# Mutating a nanobody against an NTF2 family protein

The target was a nuclear transport factor 2 (NTF2) family protein from the Sinorhizobium/Ensifer group, possibly a single domain of it.

Target sequence: MVAVVEQFFAAINDRRIHDVLKAFLCGAVVNDQLTEYEGYDAIAAWLRRDLFDQHASIVAVQHTVRATGVVSMVEMTGDFAGLGLPEPLVLSWYFSIANGSIDQLVILRTAL

Starting nanobody (VHH, 112 residues): EVQLVESGGGLVQAGGSLRLSCVASGITNNLLYMAWYRQPPGNERDWVATISIRGTYYADSVKGRFTVSRDNAKNTLYLQMNSLEPEDTATYYCWDQLEEIWGQGTLVTVSS

The predicted pose of the binder on its target:
């Protein structure tokens, strides 16, 4: 499961949008801080607008493996300084993985 | 609960140096993902520097002049400010990204 997540981050960092989309099941859902994106078209729009256009770079600093998924604590950098956000922004990415594919991704600010 | 107290601000001539301190009380994540912000008079609060598990990060306007560091034994975050310019005049705040807690601020005035 961690290898799936690391390959997914590598594809995002390389802007390989087709490889990113292939990591998701058909009808998969991304919930980015309470905004929901369902299916390939919505997820692709989210990737372009919120990650690629912002020049986001993602590095996982910790993975926690669970029965059906992975929780990744990540440092994210990008064009966020104009929005008053710190660099890096620390986020927790919650992956639900079925048969080697992502069926749900939830993204939240990391809190202790 | 975490509380943050900044100190070390004051009046300094252009070209001078100051070291700011932020003493944290309570449980922190080894002072990681803590940041310095500054608010110039009449302006918005701007990100200055972050200390993370992967290293230190700086806004372009302070790179090469400012250094963030930590002393875990004293539970203290530092900002060493060198080659100060009048544009560095601001109230400087310590911020904990994971607890979302601000300090009270310390005023730095750089005279020409």
């Amino acid at each position: 499961m961690v290898a799936v997540v690391e390959q997914f981050f590598a594809a995002i960092n390389d802007r390989r949008i087709h490889d990113v989309l292939k990591a998701f099941l058909c009808g998969a859902v991304v919930n980015d801080q309470l905004t929901e994106y369902e299916g390939y078209d919505a997820i692709a729009a989210w990737l372009r607008r919120d990650l690629f256009d912002q020049h986001a770079s993602i590095v996982a600093v910790q993975h926690t493996v669970r029965a059906t998924g992975v929780v990744s604590m990540v440092e994210m950098t990008g064009d966020f300084a104009g929005l008053g956000l710190p660099e890096p922004l620390v986020l927790s990415w919650y992956f639900s993985i079925a048969n080697g594919s992502i069926d749900q991704l939830v993204i939240l600010r990391t809190a202790l | 609960e975490v509380q943050l107290v900044e100190s070390g601000g004051g009046l300094v001539q252009a070209g001078g140096s100051l070291r700011l301190s932020c003493v944290a009380s309570g449980i922190t994540n080894n002072l990681l993902y803590m940041a310095w912000y500054r608010q110039p008079p009449g302006n918005e609060r701007d990100w200055v520097a972050t200390i993370s598990i992967r290293g230190t990060y700086y806004a372009d306007s302070v790179k090469g002049r400012f250094t963030v560091s930590r002393d875990n034994a004293k539970n203290t975050l530092y900002l060493q400010m060198n080659s100060l310019e009048p544009e560095d005049t601001a109230t400087y705040y310590c911020w904990d990204q994971l607890e979302e807690i601000w300090g009270q601020g310390t005023l730095v005035t750089v005279s020409s």

The site combined strand residues, including the target's V59, V61, M73, E75 and V90, with the loop around P86 to P88 and the tail from T110 to L112. Numbering ran sequentially along each chain, without an antibody scheme.

All structures and binding effects were computed, not measured. Each candidate was compared with the reference, the best design up to that point.

## CDR1 and CDR2 around the target's E75

The thing to know about Y33P is that it was predicted to weaken the interaction greatly. The binder's Y33, in CDR1, had rested on the target's M73, E75 and V90 and hydrogen-bonded to E75. Proline offers neither that reach nor a hydroxyl, and no reliable complex emerged.

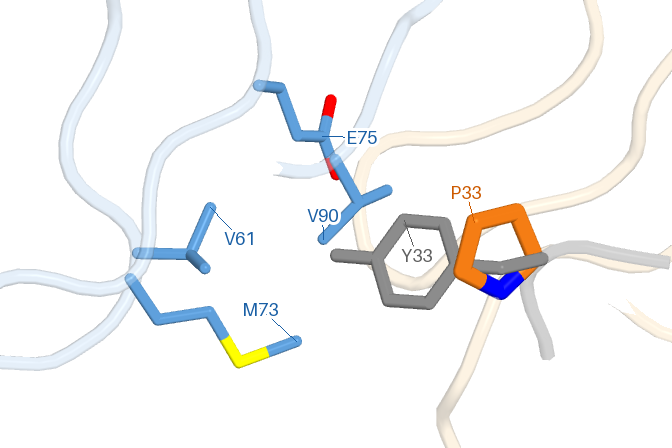
Y33P overlaid on the reference pose near M73, E75 and V90, with the old side chain gray, the new one orange and target residues blue. Here and below, any dashes link polar atoms that lie close in one sampled model; the text counts only contacts that most of the models share.

There was reason to expect that S52K would make binding much weaker. This CDR2 serine had hydrogen-bonded to the target's E75 and touched P88. Lysine could in principle pair with E75, but the binding mode became uncertain, perhaps because a long side chain did not fit.

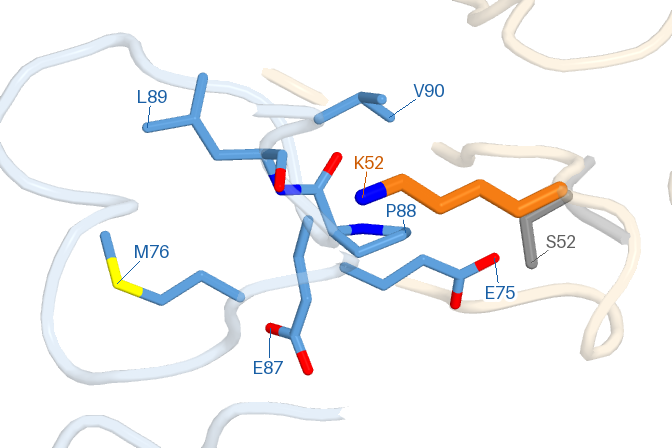
S52K overlaid on the reference pose near the target's E75, E87 and P88.

Swapping in T56P/Y57H/E99R gave a stronger predicted binder, which became the reference. In CDR2, position 56 stayed clear of the target, and H57 lay against the target's E87 and P88 as tyrosine had. In CDR3, R99 settled onto the target's L112, which glutamate had only grazed. The binder's L98 also gained a backbone hydrogen bond with L112 and its Y33 reached P88, although its R54 lost a salt bridge to E75. No single mutation could be credited.

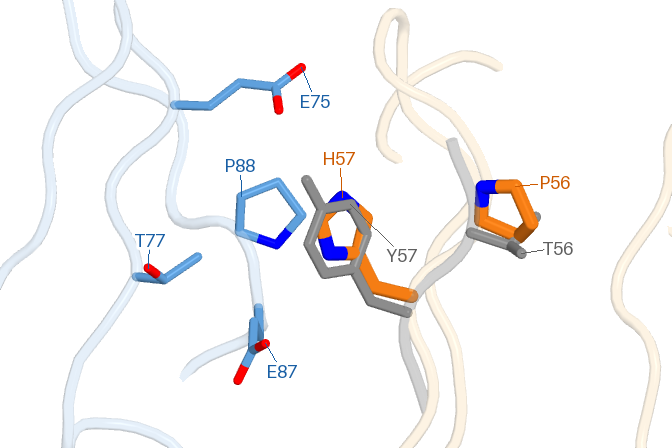
Y57H and T56P with the target's E75, T77, E87 and P88.

Carrying Y33N, the binder was predicted to attach far less firmly, with no dependable pose. Asparagine can form hydrogen bonds, but it probably could not replace a ring spanning the target's M73, E75, P88 and V90.

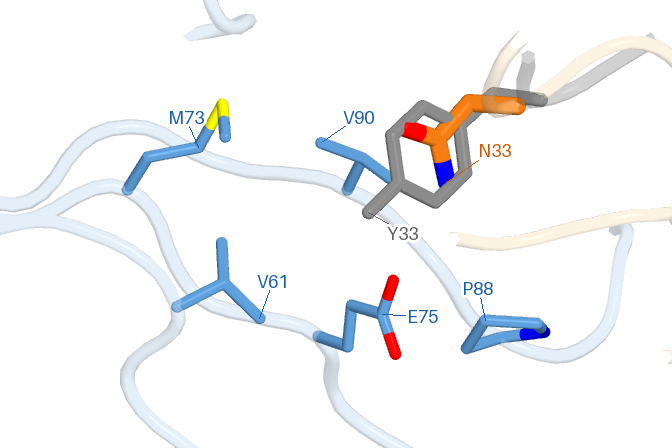
Y33N with the target's M73, E75, P88 and V90.

The main point about I53P was a stronger predicted interaction, and it became the reference. The CDR2 isoleucine had leaned on the target's V61, whereas proline merely brushed E75. The binder's R54 also left V61 but recovered its salt bridge to E75, and its L98 gained contact with V90. Proline may have held the loop in a shape that suited that charge pair.

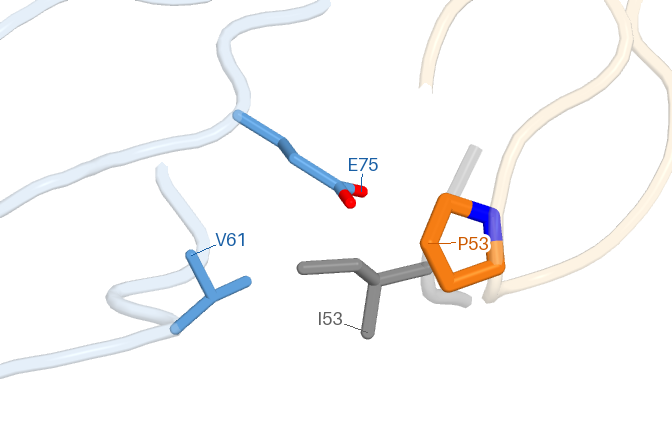
I53P with the target's V61 and E75.

Y33F/S52F/R54L was expected to make binding much weaker. It removed the hydroxyl and the positive charge that engaged the target's E75, and put a bulky ring where serine had touched P88. The complex could not be modelled reliably, and any of these changes might have been responsible.

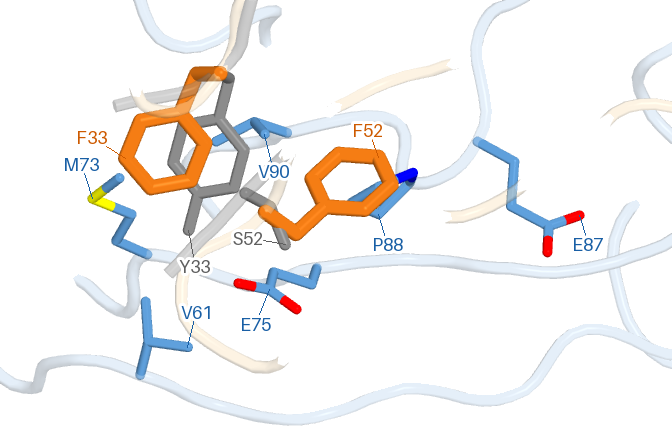
Y33F and S52F overlaid on the reference pose near the target's M73, E75, P88 and V90.

Swapping in N29G/N30D/S52A improved predicted binding, and this candidate became the reference. In CDR1, position 29 made no lasting contact before or after, and position 30 lost a faint touch on the target's L112. A52 sat against the target's P88 like the serine, which by then no longer bonded to E75. A small nonpolar group evidently sufficed there, but the contacts did not explain the gain.

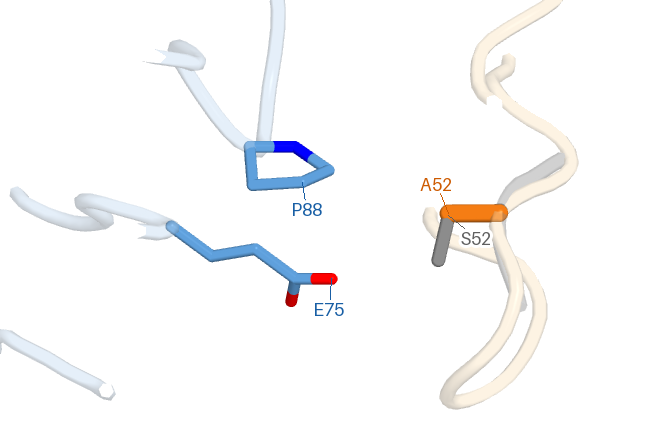
S52A with the target's E75 and P88.

## The target's tail and central loop

With L98I, the binder was predicted to attach less firmly. Isoleucine kept this CDR3 position's contacts with the target's V90, T110 and L112, including the backbone hydrogen bond, and added A111. The contacts gave no reason for the decline, though branching nearer the backbone may have fitted less well.

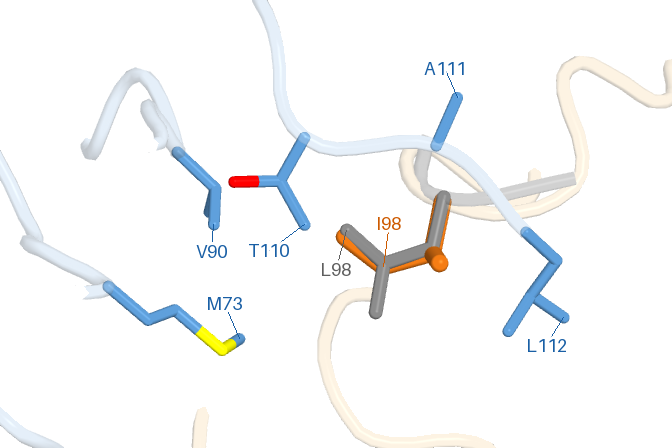
L98I with the target's V90, T110, A111 and L112.

The thing to know about Y33K/T50Q/R54K is that it greatly weakened the modelled interaction, leaving no trustworthy pose. The binder's T50, in CDR2, had hydrogen-bonded to the backbone of the target's E87 and touched P88, and glutamine may have been too long for that role. The lysines offered positive charge for E75 but lacked tyrosine's ring and arginine's broad hydrogen-bonding tip.

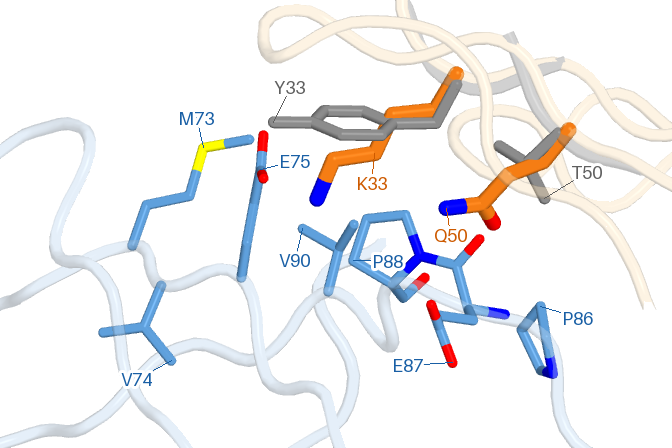
Y33K and T50Q overlaid on the reference pose near the target's E75, E87, P88 and V90.

There was reason to expect far weaker binding from Y33Q/R54G/L98F. It removed the ring over the target's P88 and V90 and the arginine paired with E75, while enlarging the leucine against the tail. With no convincing complex, the effects could not be separated.

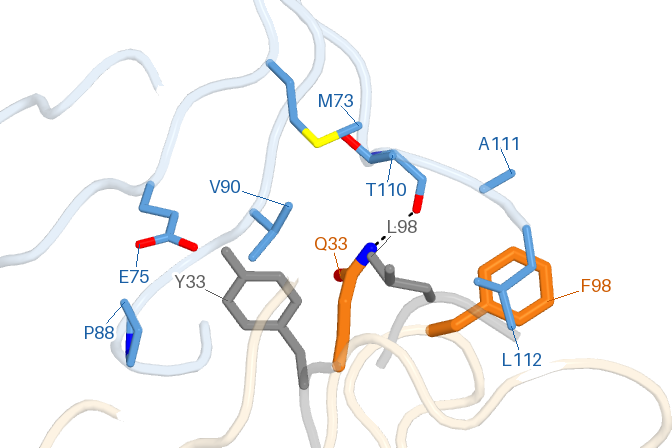
Y33Q and L98F with the target's E75, P88, V90 and L112.

Swapping in W95D left a weaker predicted binder. The CDR3 tryptophan had covered the target's P86, while aspartate made no stable contact. The binder's framework Y37 also lost its hydrogen bond to the backbone of the target's G84. A broad ring suits proline's nonpolar surface and probably helped seat this whole loop.

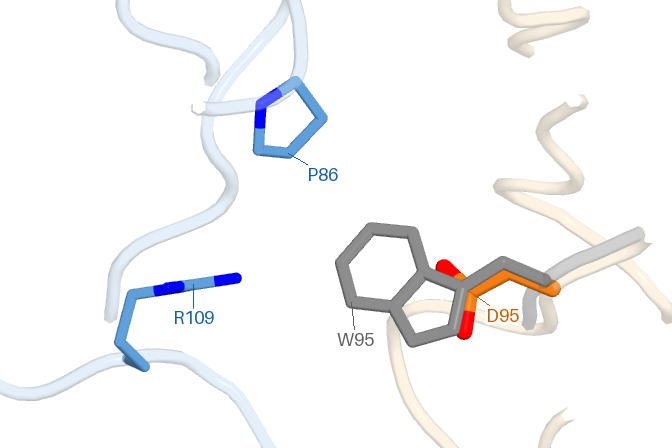
W95D with the target's P86 and R109.

Carrying R54Y/H57K/L98S, the binder was expected to hold far less firmly, and its placement was unresolved. R54 had touched the target's V59 and paired with E75, H57 had packed against P88 and hydrogen-bonded to E87, and L98 had covered V90 and the tail. Losing charge, ring packing and nonpolar bulk together was plausibly too much.

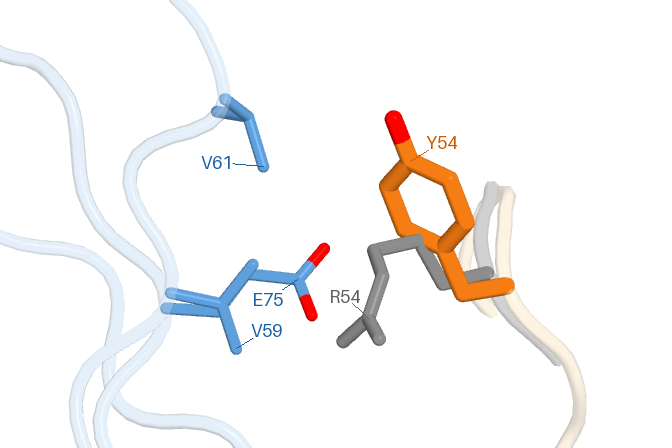
R54Y overlaid on the reference pose near the target's V59, V61 and E75.

## CDR2 and CDR3 across the strands and tail

What mattered about P53T was that it weakened the predicted interaction. Threonine hydrogen-bonded to the target's E75, which proline had only skimmed, and the binder's Y33 touched M73. However, the binder's R54 lost its salt bridge to E75, suggesting that the new bond was a poor trade.

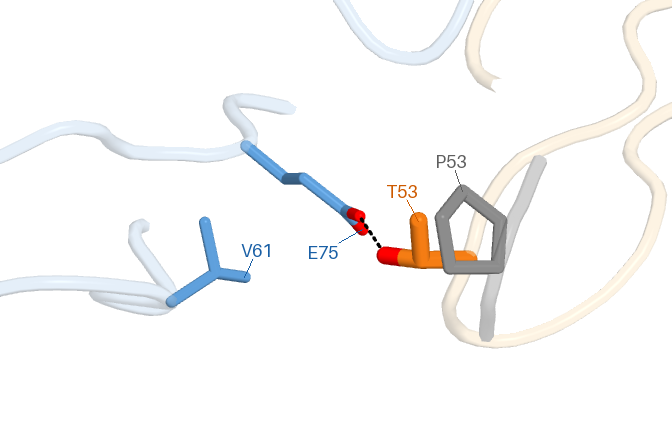
P53T with the target's V61 and E75.

P53R/H57N/Q97W was expected to make binding weaker. R53 reached the target's V61 and bonded to E75 through its own backbone, while N57 kept the bond to E87 but left P88. In CDR3, Q97 had hydrogen-bonded to the backbone of the target's P88 and V90. Tryptophan kept the V90 bond and spread onto P86, L89, R109 and T110. Meanwhile the binder's Y33 left P88, its W95 left P86, and its R54 lost the salt bridge. The new contacts apparently did not repay these losses.

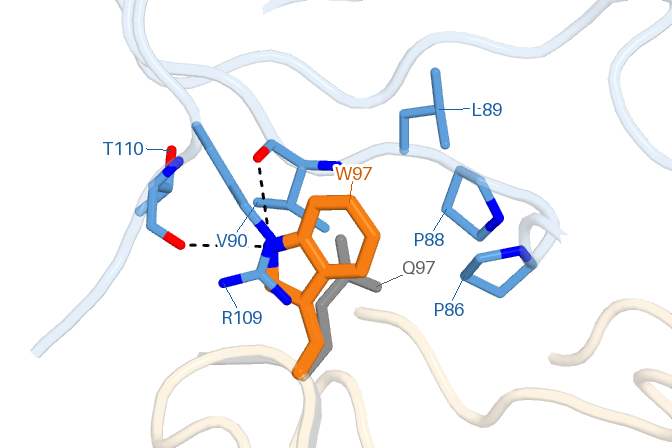
Q97W with the target's P86, L89, V90, R109 and T110.

Swapping in L32F/A52G/R99E left a much weaker predicted binder. Position 32, in CDR1, stayed off the target, and E99 touched the target's L112 as arginine had. Glycine lost alanine's contact with P88, while the binder's Y33 gained M73. These modest shifts did not account for so large a drop, though added loop flexibility or the charge reversal may have contributed.

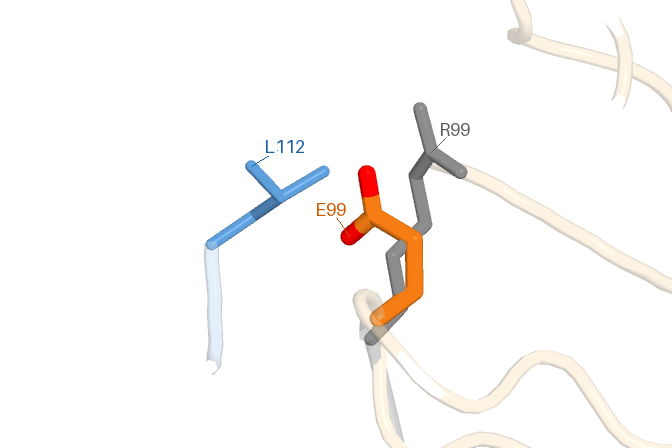
R99E with the target's L112.

With Y33S/R54H/R99N, the binder was predicted to attach much less firmly, and no credible pose was found. The mutations shortened both partners of the target's E75 and the side chain resting on L112. Histidine, usually uncharged, was probably a poor substitute in the salt bridge, but its effect was not isolated.

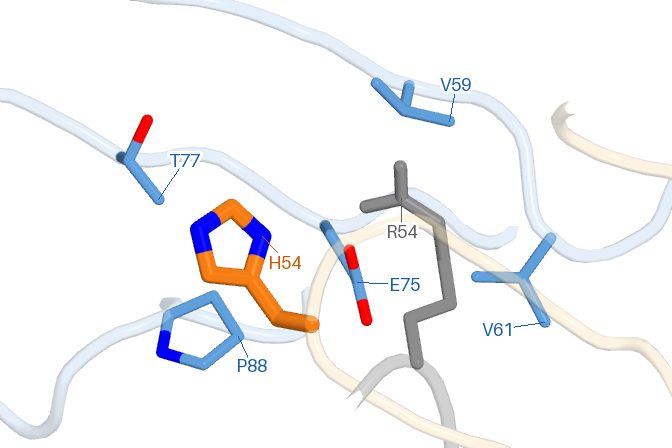
R54H with the target's V59, V61 and E75.

The thing to know about L98F alone is that it weakened the predicted interaction. Phenylalanine still lay on the target's V90, T110 and L112 but lost the backbone hydrogen bond to L112. Since isoleucine had kept that bond and also fared worse, leucine's particular shape seemed to matter.

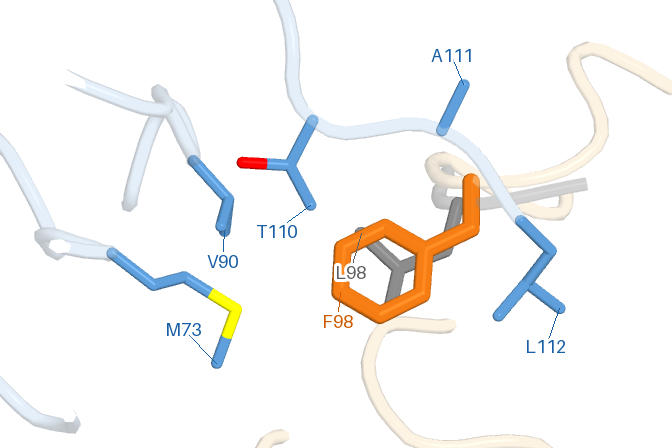
L98F with the target's V90, T110, A111 and L112.

## The whole interface

The best design carried N29G/N30D/S52A/I53P/T56P/Y57H/E99R. It had a confidently modelled interface and was predicted to bind far better than the starting nanobody.

Final sequence: EVQLVESGGGLVQAGGSLRLSCVASGITGDLLYMAWYRQPPGNERDWVATIAPRGPHYADSVKGRFTVSRDNAKNTLYLQMNSLEPEDTATYYCWDQLREIWGQGTLVTVSS

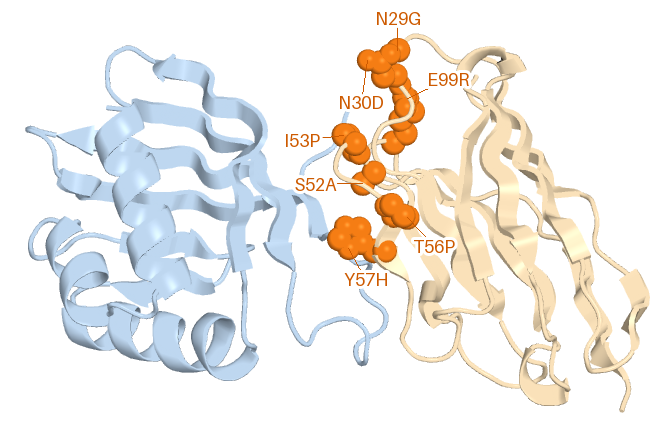
The final complex, with the target pale blue, the binder pale orange and side chains that differ from the start as orange spheres.

Around the target's E75, the predictions favored a binder with tyrosine at 33, hydrogen-bonding while covering P88 and V90, and arginine at 54, supplying a salt bridge. Every candidate that replaced either lost its pose, although R54 was never changed alone. They also favored proline at 53 and a small side chain at 52, with alanine sufficient.

Along the target's G84 to V90 stretch, the favored binder offered aromatic packing from W95 and framework W47, hydrogen bonds to the target's backbone from Y37, T50 and Q97, and H57 against E87 and P88. At the tail, it placed leucine at 98, with R99 beside L112, though arginine's own contribution was unproven.

The predictions argued against a long side chain at 52, aspartate at 95, isoleucine or phenylalanine at 98, and new contacts near 53 that came at the cost of the R54 salt bridge.